The target is a TatD family hydrolase from Nitrososphaerota.

Target sequence: MYQMAWLTDAHIHLSDPEYSGDMEYIITAMDKMKMRACCVSMDNSSSLSTLELGKRSPLVLPFIGIHPEKADDDLDAMISLVTKNSDKISGIGEIGLDKTYVSDEQGFARQVKVFQELLLLAEKLGKPVSIHSRKTLDEIFSILSSYSIPGVLLHWFSGSKKQLQQAMDLGCFVSYGPAMVYSQDKQVLLLQTSPDKILLETDGPVRFSRCFGFKSAQITFLPSVLFCAANLLGKSYDEMLHAIEKNMNSYLGV

Starting minibinder sequence: MTARELAIMQLREEIINHIRLNKRAGGKKDKEKVKKLKKLLDIIDKDKKGKKDVEDLFAQLQAII

Structure prediction before any mutation:
């Protein structure tokens, strides 16, 4: 039997309480749509919730980690949780650096320590990573050069053209989400991204403006993101769907 | 299932969820969007012979949301 293409959301917070009342509907819709989700986490608590979601459905691909805004969370507990569950997670995320959440050098140094320790763990376990960056792409590039990690995603890419080329030179994947549907700057970046390094995401439950009307993003928005990407790249929807599936498999190491 | 059938199924589920979200929001503009989304869903469901272009249907969704 011919197997149809799967559309995977590269970065979504499905364990966020905003989805808890809708989870049965969301999983049913994913099954109907032939969709999977890389479900990322913010901290130890949400990572446990993400692992529980992975038990409920094989369409939920668990990523666990500590987001930079949660850098004060228990790092040793996270390292233990990752190690204990390495056969049940698809990757480590969301991790990274964000200068907008810190007011001093010590806060940023804590983010860097957490980020580096979780990168080391991903390298050791051969797991892909999903990386948050806000005003920190140059620092992230400098740090990444010390690691050999099989799949690196710079989620919701927002850098310059020069920084995009640096990401490509490092072999990173980059993702584009609902903002790319209406943002010319994001569309220009998409067009300049190596076709084999493009991933798509929703980053739910983040709210997006314009045609998304400030409603919490849903995984079901992903076909519209795919349609926009396909149109910009001069591909049919089906051609883009298969290209994104191939890229996702490469990122995940499957 | 054909590639077109998969694309239509994905589009259809996206429309259904936009209807859910706009009904939940409940404002006047949201209710207007529900009407337009239901009309688009009806167009898709009435296209038994698959003559509508998938890209045009996505463009119609984009214009509503």
């Amino acid at each position: 039997m011919y197997q149809m293409a799967w559309l995977t959301d590269a970065h979504i917070h499905l364990s966020d309480p905003e989805y808890s009342g809708d989870m049965e509907y969301i999983i049913t819709a994913m099954d109907k749509m032939k969709m999977r989700a890389c479900c990322v986490s913010m901290d130890n608590s949400s990572s446990l919730s993400t692992l529980e979601l992975g038990k409920r459905s094989p369409l939920v691909l668990p990523f666990i980690g500590i987001h930079p805004e949660k850098a004060d969370d228990d790092l040793d507990a996270m390292i233990s949780l990752v190690t204990k569950n390495s056969d049940k997670i698809s990757g480590i995320g969301e991790i990274g650096l964000d200068k907008t959440y810190v007011s001093d050098e010590q806060g940023f140094a804590r983010q860097v320590k957490v980020f580096q320790e979780l990168l080391l763990l991903a390298e050791k376990l051969g797991k892909p990573v999903s990386i948050h960056s806000r005003k920190t792409l140059d620092e992230i590039f400098s740090i990444l050069s010390s690691y050999s990690i099989p799949g690196v995603l710079l989620h919701w890419f927002s850098g310059s053209k020069k920084q995009l080329q640096q990401a490509m030179d490092l072999g990173c994947f980059v993702s584009y989400g609902p903002a790319m549907v209406y943002s010319q700057d994001k569309q220009v970046l998409l067009l300049q991204t190596s076709p084999d390094k493009i991933l798509l995401e929703t980053d739910g439950p983040v709210r997006f403006s314009r045609c998304f009307g400030f409603k919490s993003a849903q995984i079901t928005f992903l076909p519209s993101v795919l349609f926009c990407a396909a149109n910009l790249l001069g591909k049919s929807y089906d051609e883009m769907l298969h290209a994104i599936e191939k890229n996702m498999n490469s990122y995940l190491g499957v | 299932m054909t590639a077109r059938e998969l694309a239509i199924m994905q589009l259809r589920e996206e429309i259904i969820n936009h209807i859910r979200l706009n009904k939940r929001a409940g404002g006047k503009k949201d209710k207007e969007k529900v009407k337009k989304l239901k009309k688009l869903l009806d167009i898709i469901d009435k296209d038994k012979k698959g003559k509508k272009d998938v890209e045009d249907l996505f463009a119609q969704l984009q214009a509503i949301i």

Nothing here was measured: all structures and effects on binding are computational predictions.

What does E13V+N22D+E55P do to the starting binder? Its Glu13 packs against target Lys32 and Met33, forming a salt bridge with the lysine; its Asn22 hydrogen-bonds to target Lys215; and its Glu55 touches target Phe227 and hydrogen-bonds to the Tyr237 backbone.

The combination is predicted to strengthen binding greatly and becomes the baseline. Val13 loses the salt bridge but adds target Ala29, Asp22 pairs its charge with target Lys215, and Pro55 only grazes Phe227. A better nonpolar fit and the new charge pair may both help, though neither is isolated.

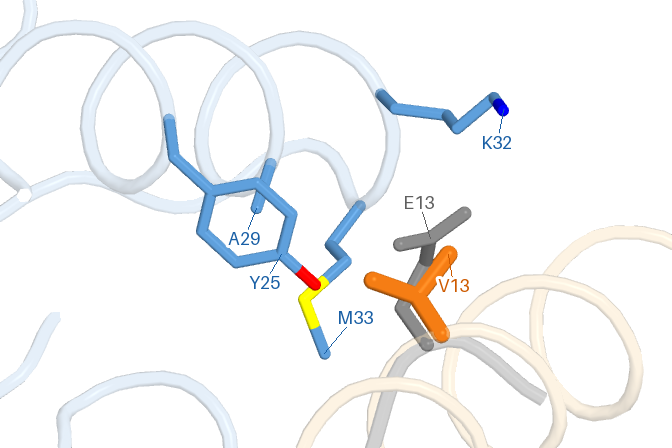
E13V beside target Ala29, Lys32 and Met33, with the old side chain gray, the new one orange and target residues blue. Dashes in these pictures mark polar contacts in a single prediction; the discussion ignores those that don't recur across predictions.

How does E14K+N17T+A59V fare? In the binder's first helix, Glu14 hydrogen-bonds to target Ser224 and packs against Thr220 and Phe221, while Asn17 touches Tyr25 and hydrogen-bonds to Thr220. Ala59, in the third helix, meets target Phe227.

Predicted binding weakens sharply, and the candidate cannot be placed reliably on the target. Lysine cannot accept hydrogen bonds as glutamate does, which is one plausible cause among the three mutations.

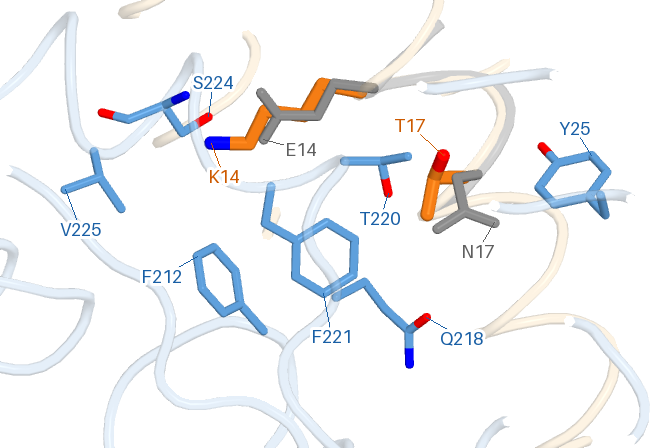
E14K and N17T overlaid on the baseline pose, near target Tyr25, Thr220 and Ser224.

What about M9K+V13A+D30F? Binder Met9 and Val13 share target Lys32 and Met33, Val13 also reaches Ala29, and Asp30 in the second helix forms a salt bridge with target Lys215.

This set is predicted to weaken binding greatly, leaving no trustworthy pose. It puts a positive charge near Lys32, shrinks a nonpolar side chain and removes a charge pair, any of which could matter.

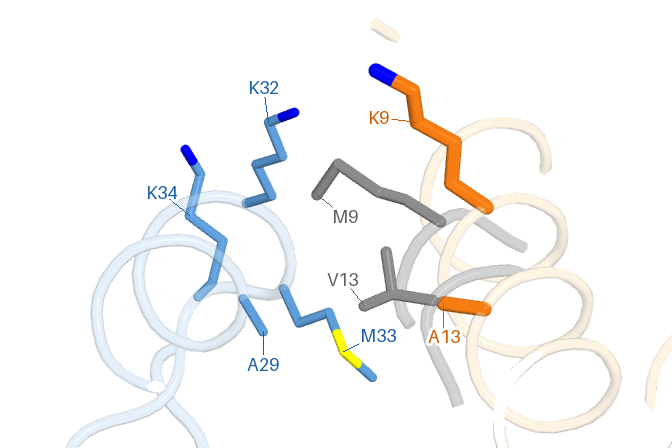
V13A and M9K with target Ala29, Lys32 and Met33.

Binder Leu6 rests on target Met4 and Lys34, Val13 covers Ala29, Lys32 and Met33, and Pro55 brushes Phe227. What follows from L6N+V13E+P55D?

Much weaker binding is predicted, with an uncertain placement. Nonpolar packing is probably lost at positions 6 and 13, although the starting design also had Glu13, so its return may not be the whole explanation.

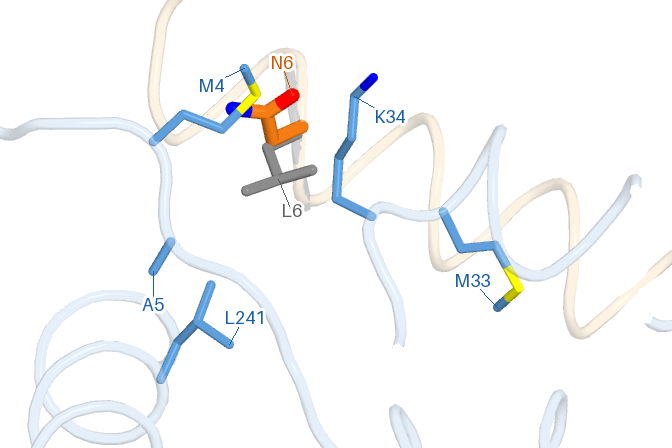
L6N overlaid on the baseline pose, near target Met4 and Lys34.

What is the effect of D30E+F58I+Q62E? Binder Asp30 pairs with target Lys215, Phe58 lies against Pro223, Phe227 and Tyr237, and Gln62 lightly touches Val181 and Phe227.

The candidate is predicted to weaken binding severely and has no dependable pose. Isoleucine may fail to cover the patch that the flat ring fills, though the two new glutamates could share the blame.

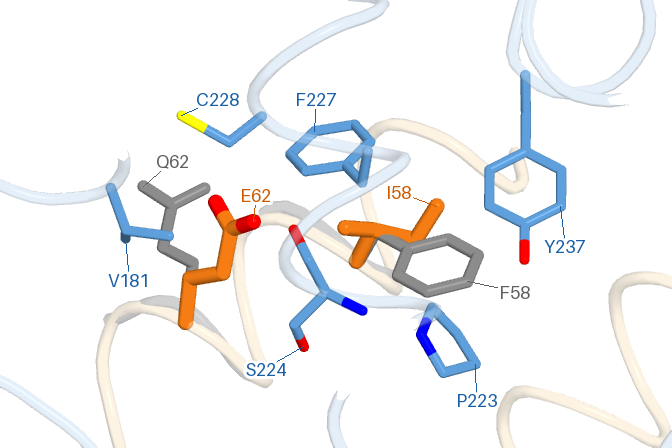
F58I and Q62E overlaid on the baseline pose, near target Val181, Phe227 and Tyr237.

Binder Pro55, in the third helix, makes only faint contact with target Phe227. What does P55E do?

It is predicted to strengthen binding and becomes the new baseline. Glu55 again packs against Phe227 and hydrogen-bonds to the Tyr237 backbone, while binder Gln62 settles against target Val181. Glutamate's reach probably helps, and it suits a helix better than proline. The earlier gain therefore seems to come from E13V, N22D or both, which are retained.

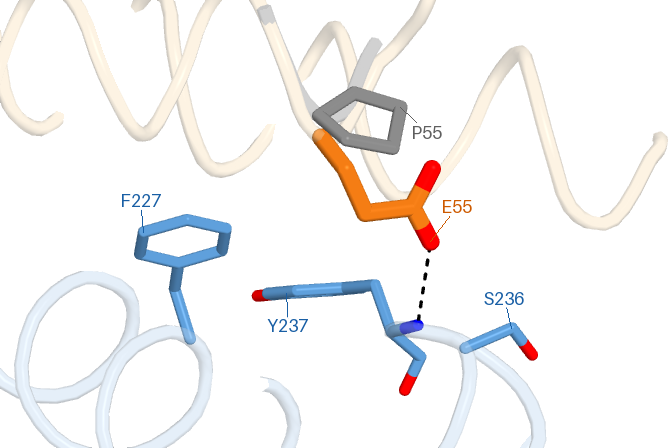
P55E beside target Phe227 and Tyr237.

Binder Arg24, in the first helix, forms a salt bridge with target Asp22. How does R24Y compare?

This mutation alone is predicted to weaken binding greatly, and the pose becomes unreliable. Neutral tyrosine cannot supply the positive charge that the target's aspartate appears to need.

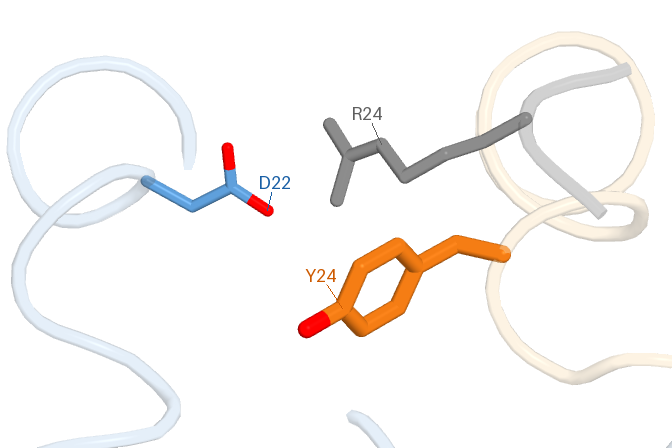
R24Y overlaid on the baseline pose, near target Asp22.

What happens with A25Y+F58L+A59W? Binder Ala25 skims target Lys215, Phe58 spans Pro223, Phe227 and Tyr237, and Ala59 touches Phe227.

Together they are predicted to weaken binding. Tyr25 still only skims Lys215, Trp59 adds target Asn231, and Leu58 loses Pro223. Binder Met9 gains packing against target Lys32, but Gln62 loses Val181. The added bulk may not make up for the smaller side chain at 58.

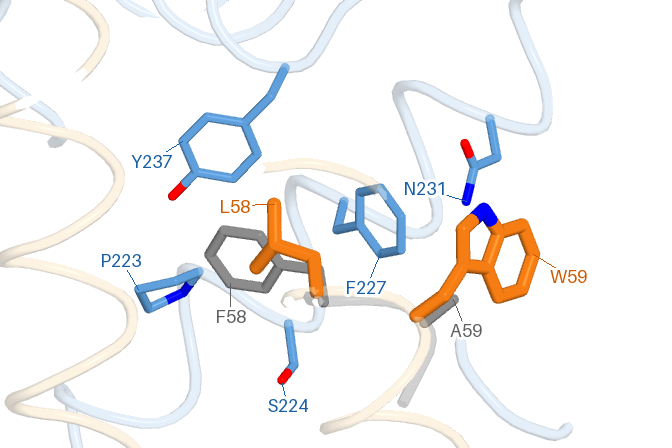
F58L and A59W with target Pro223, Phe227, Asn231 and Tyr237.

Binder Glu14 hydrogen-bonds to both the side chain and backbone of target Ser224, Glu55 to the Tyr237 backbone, and Phe58 sits on the Phe227 patch. Where does E14L+E55Q+F58L lead?

Binding is predicted to weaken drastically, with no credible pose. The previous candidate kept a pose with Leu58, so suspicion falls on the other mutations, especially Leu14, whose side chain cannot hydrogen-bond.

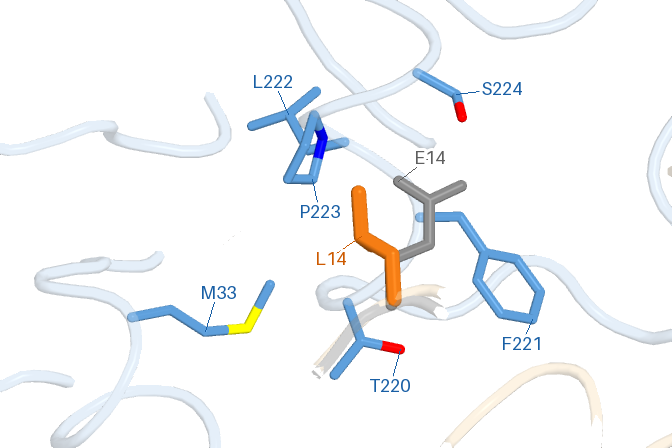
E14L overlaid on the baseline pose, near target Thr220, Phe221 and Ser224.

How about L6E+R20M+E55D? Binder Leu6 packs against target Met4 and Lys34, Arg20 pairs with target Asp22 and leans on Tyr25, and Glu55 reaches Phe227 and the Tyr237 backbone.

The prediction is far weaker binding and a doubtful placement. A charge on a packing surface, a lost salt bridge and a shorter reach at 55 are all possible causes.

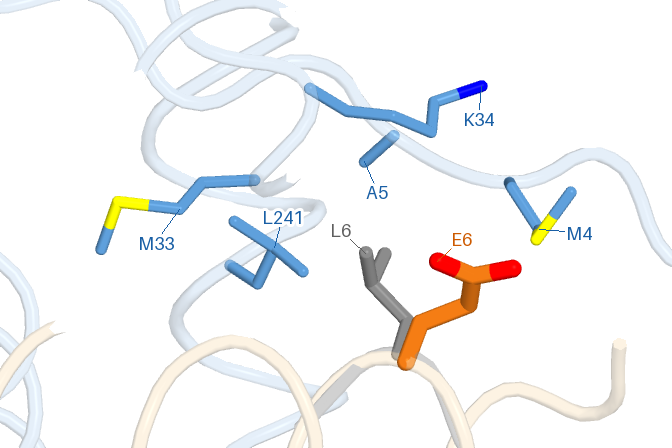
L6E overlaid on the baseline pose, near target Met4 and Lys34.

Binder Ala7, early in the first helix, packs against target Tyr237. What does A7Y bring?

It is predicted to weaken binding greatly, and no reliable pose emerges. Tyrosine's long, rigid side chain may not fit beside the target's own tyrosine.

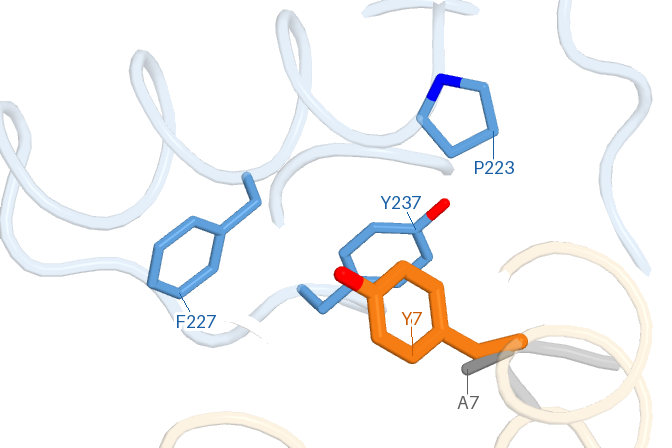
A7Y overlaid on the baseline pose, near target Pro223, Phe227 and Tyr237.

Binder Leu21, also in the first helix, lies against target Gln218 and Phe221. What comes of L21G?

Predicted binding becomes much weaker and the placement uncertain. Glycine removes the side chain that covers Phe221 and may also loosen the helix.

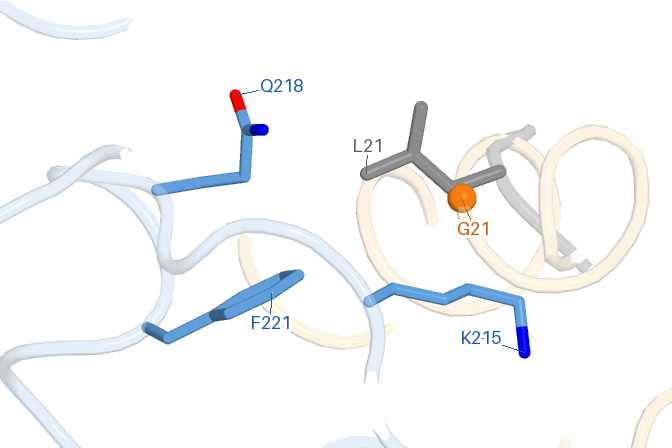
L21G overlaid on the baseline pose, near target Gln218 and Phe221.

What does R20N do, given that binder Arg20 forms a salt bridge with target Asp22 and packs against Tyr25?

It is predicted to weaken binding sharply, without a convincing pose. Short, neutral asparagine probably replaces neither contact, and binder Arg24 alone seems unable to hold this site.

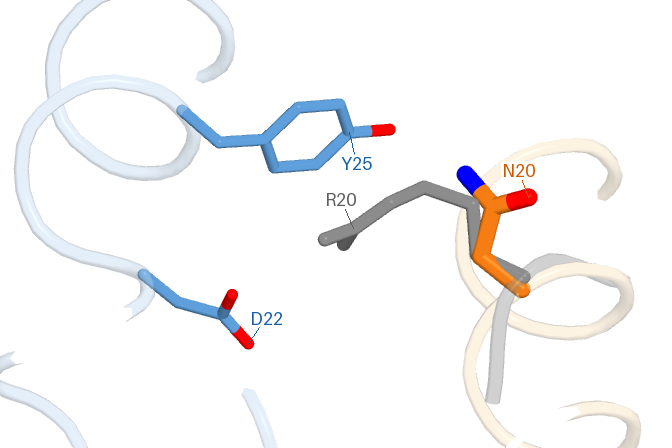
R20N overlaid on the baseline pose, near target Asp22 and Tyr25.

Binder Met9 now only brushes target Lys32, Asp30 pairs with Lys215, and Glu55 contacts Phe227 and the Tyr237 backbone. How does M9D+D30Y+E55N fare?

A large weakening is predicted, and the pose is unresolved. The lost charge at 30 and shorter side chain at 55 are plausible causes, though Asp9 could also destabilize the first helix.

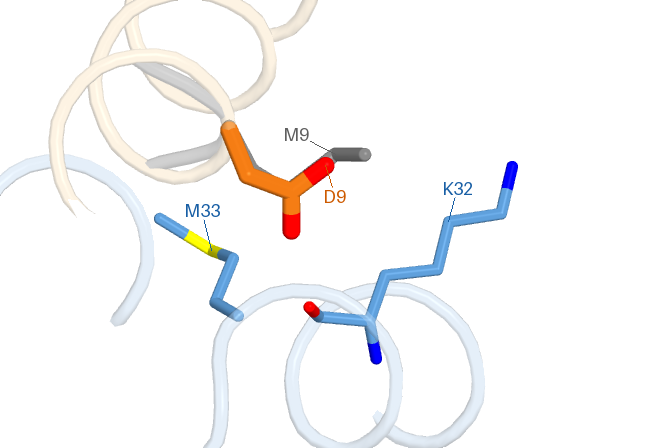
M9D overlaid on the baseline pose, near target Lys32 and Met33.

What does A7H do where binder Ala7 meets target Tyr237?

It is predicted to leave binding about the same, so the baseline keeps alanine. His7 retains Tyr237 and hydrogen-bonds to target Asp238. Binder Met9 and Glu55 gain packing, but Ala3 loses target Asp238 and Gln62 loses Val181, so the changes may cancel. Histidine is smaller than tyrosine and finds a polar partner, perhaps explaining why this ring is tolerated.

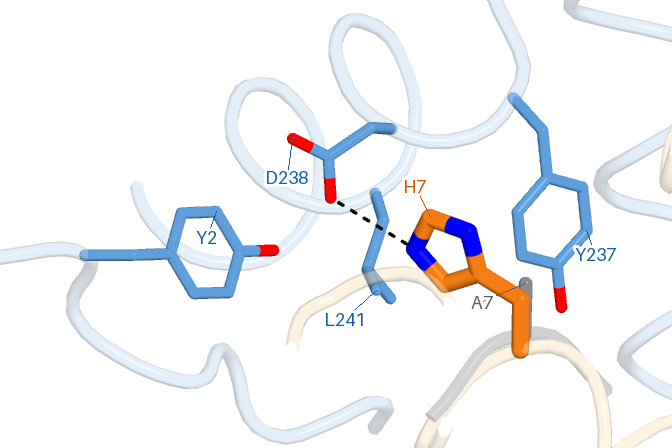
A7H with target Tyr237 and Asp238.

Binder Ala3 touches target Tyr2 and Asp238, Val13 sits on Ala29 and Met33, and Glu14 hydrogen-bonds to Ser224. What results from A3I+V13L+E14N?

The trio is predicted to weaken binding greatly and yields no secure pose. Asparagine may fall short of Ser224, or the larger side chains at 3 and 13 may crowd the target.

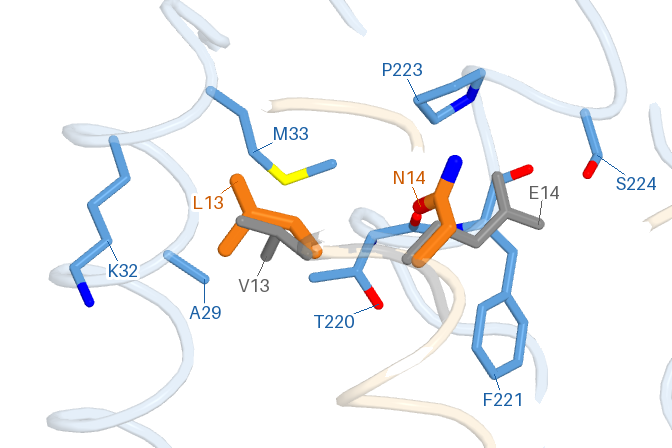
E14N and V13L overlaid on the baseline pose, near target Ala29, Met33 and Ser224.

What does A3W do where binder Ala3, at the start of the first helix, meets target Tyr2 and Asp238?

Far weaker binding is predicted, again with an unreliable pose. Tryptophan is probably too bulky for this spot.

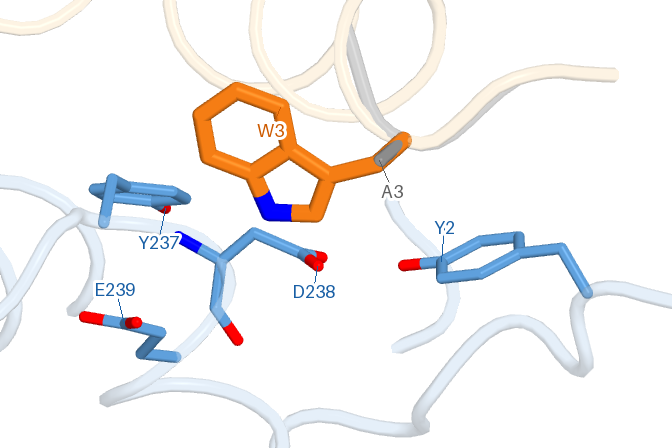
A3W overlaid on the baseline pose, near target Tyr2 and Asp238.

The best design overall is the starting binder with E13V+N22D, its Glu55 restored. It is predicted to bind much more strongly than the start, and its interface is modelled with confidence.

Final sequence: MTARELAIMQLRVEIINHIRLDKRAGGKKDKEKVKKLKKLLDIIDKDKKGKKDVEDLFAQLQAII

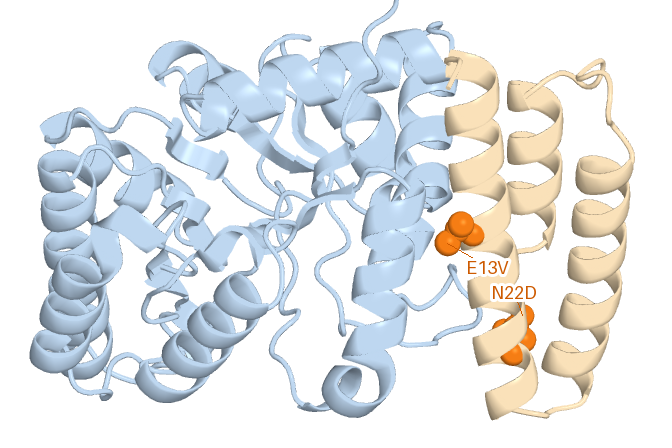
The final complex, with the target pale blue, the binder pale orange and the side chains that differ from the start as orange spheres.

The predictions favor a binder whose first helix carries most of the interface. Single mutations support arginines at 20 and 24 facing target Asp22, a nonpolar Leu21 on target Phe221, and a long Glu55 in the third helix reaching the target's Tyr237 backbone. Combined mutations suggest, less firmly, Leu6 against target Met4, a compact Val13 on Ala29 and Met33, Glu14 accepting hydrogen bonds from Ser224, acidic side chains at 22 and 30 around Lys215, and an aromatic Phe58 on Pro223, Phe227 and Tyr237. Binder Gln10, never varied, hydrogen-bonds to target Tyr237 and the Met33 backbone. The predictions disfavor tryptophan at binder position 3, tyrosine at 7 (where alanine or histidine serves), glycine at 21, proline at 55 and loss of either arginine's charge.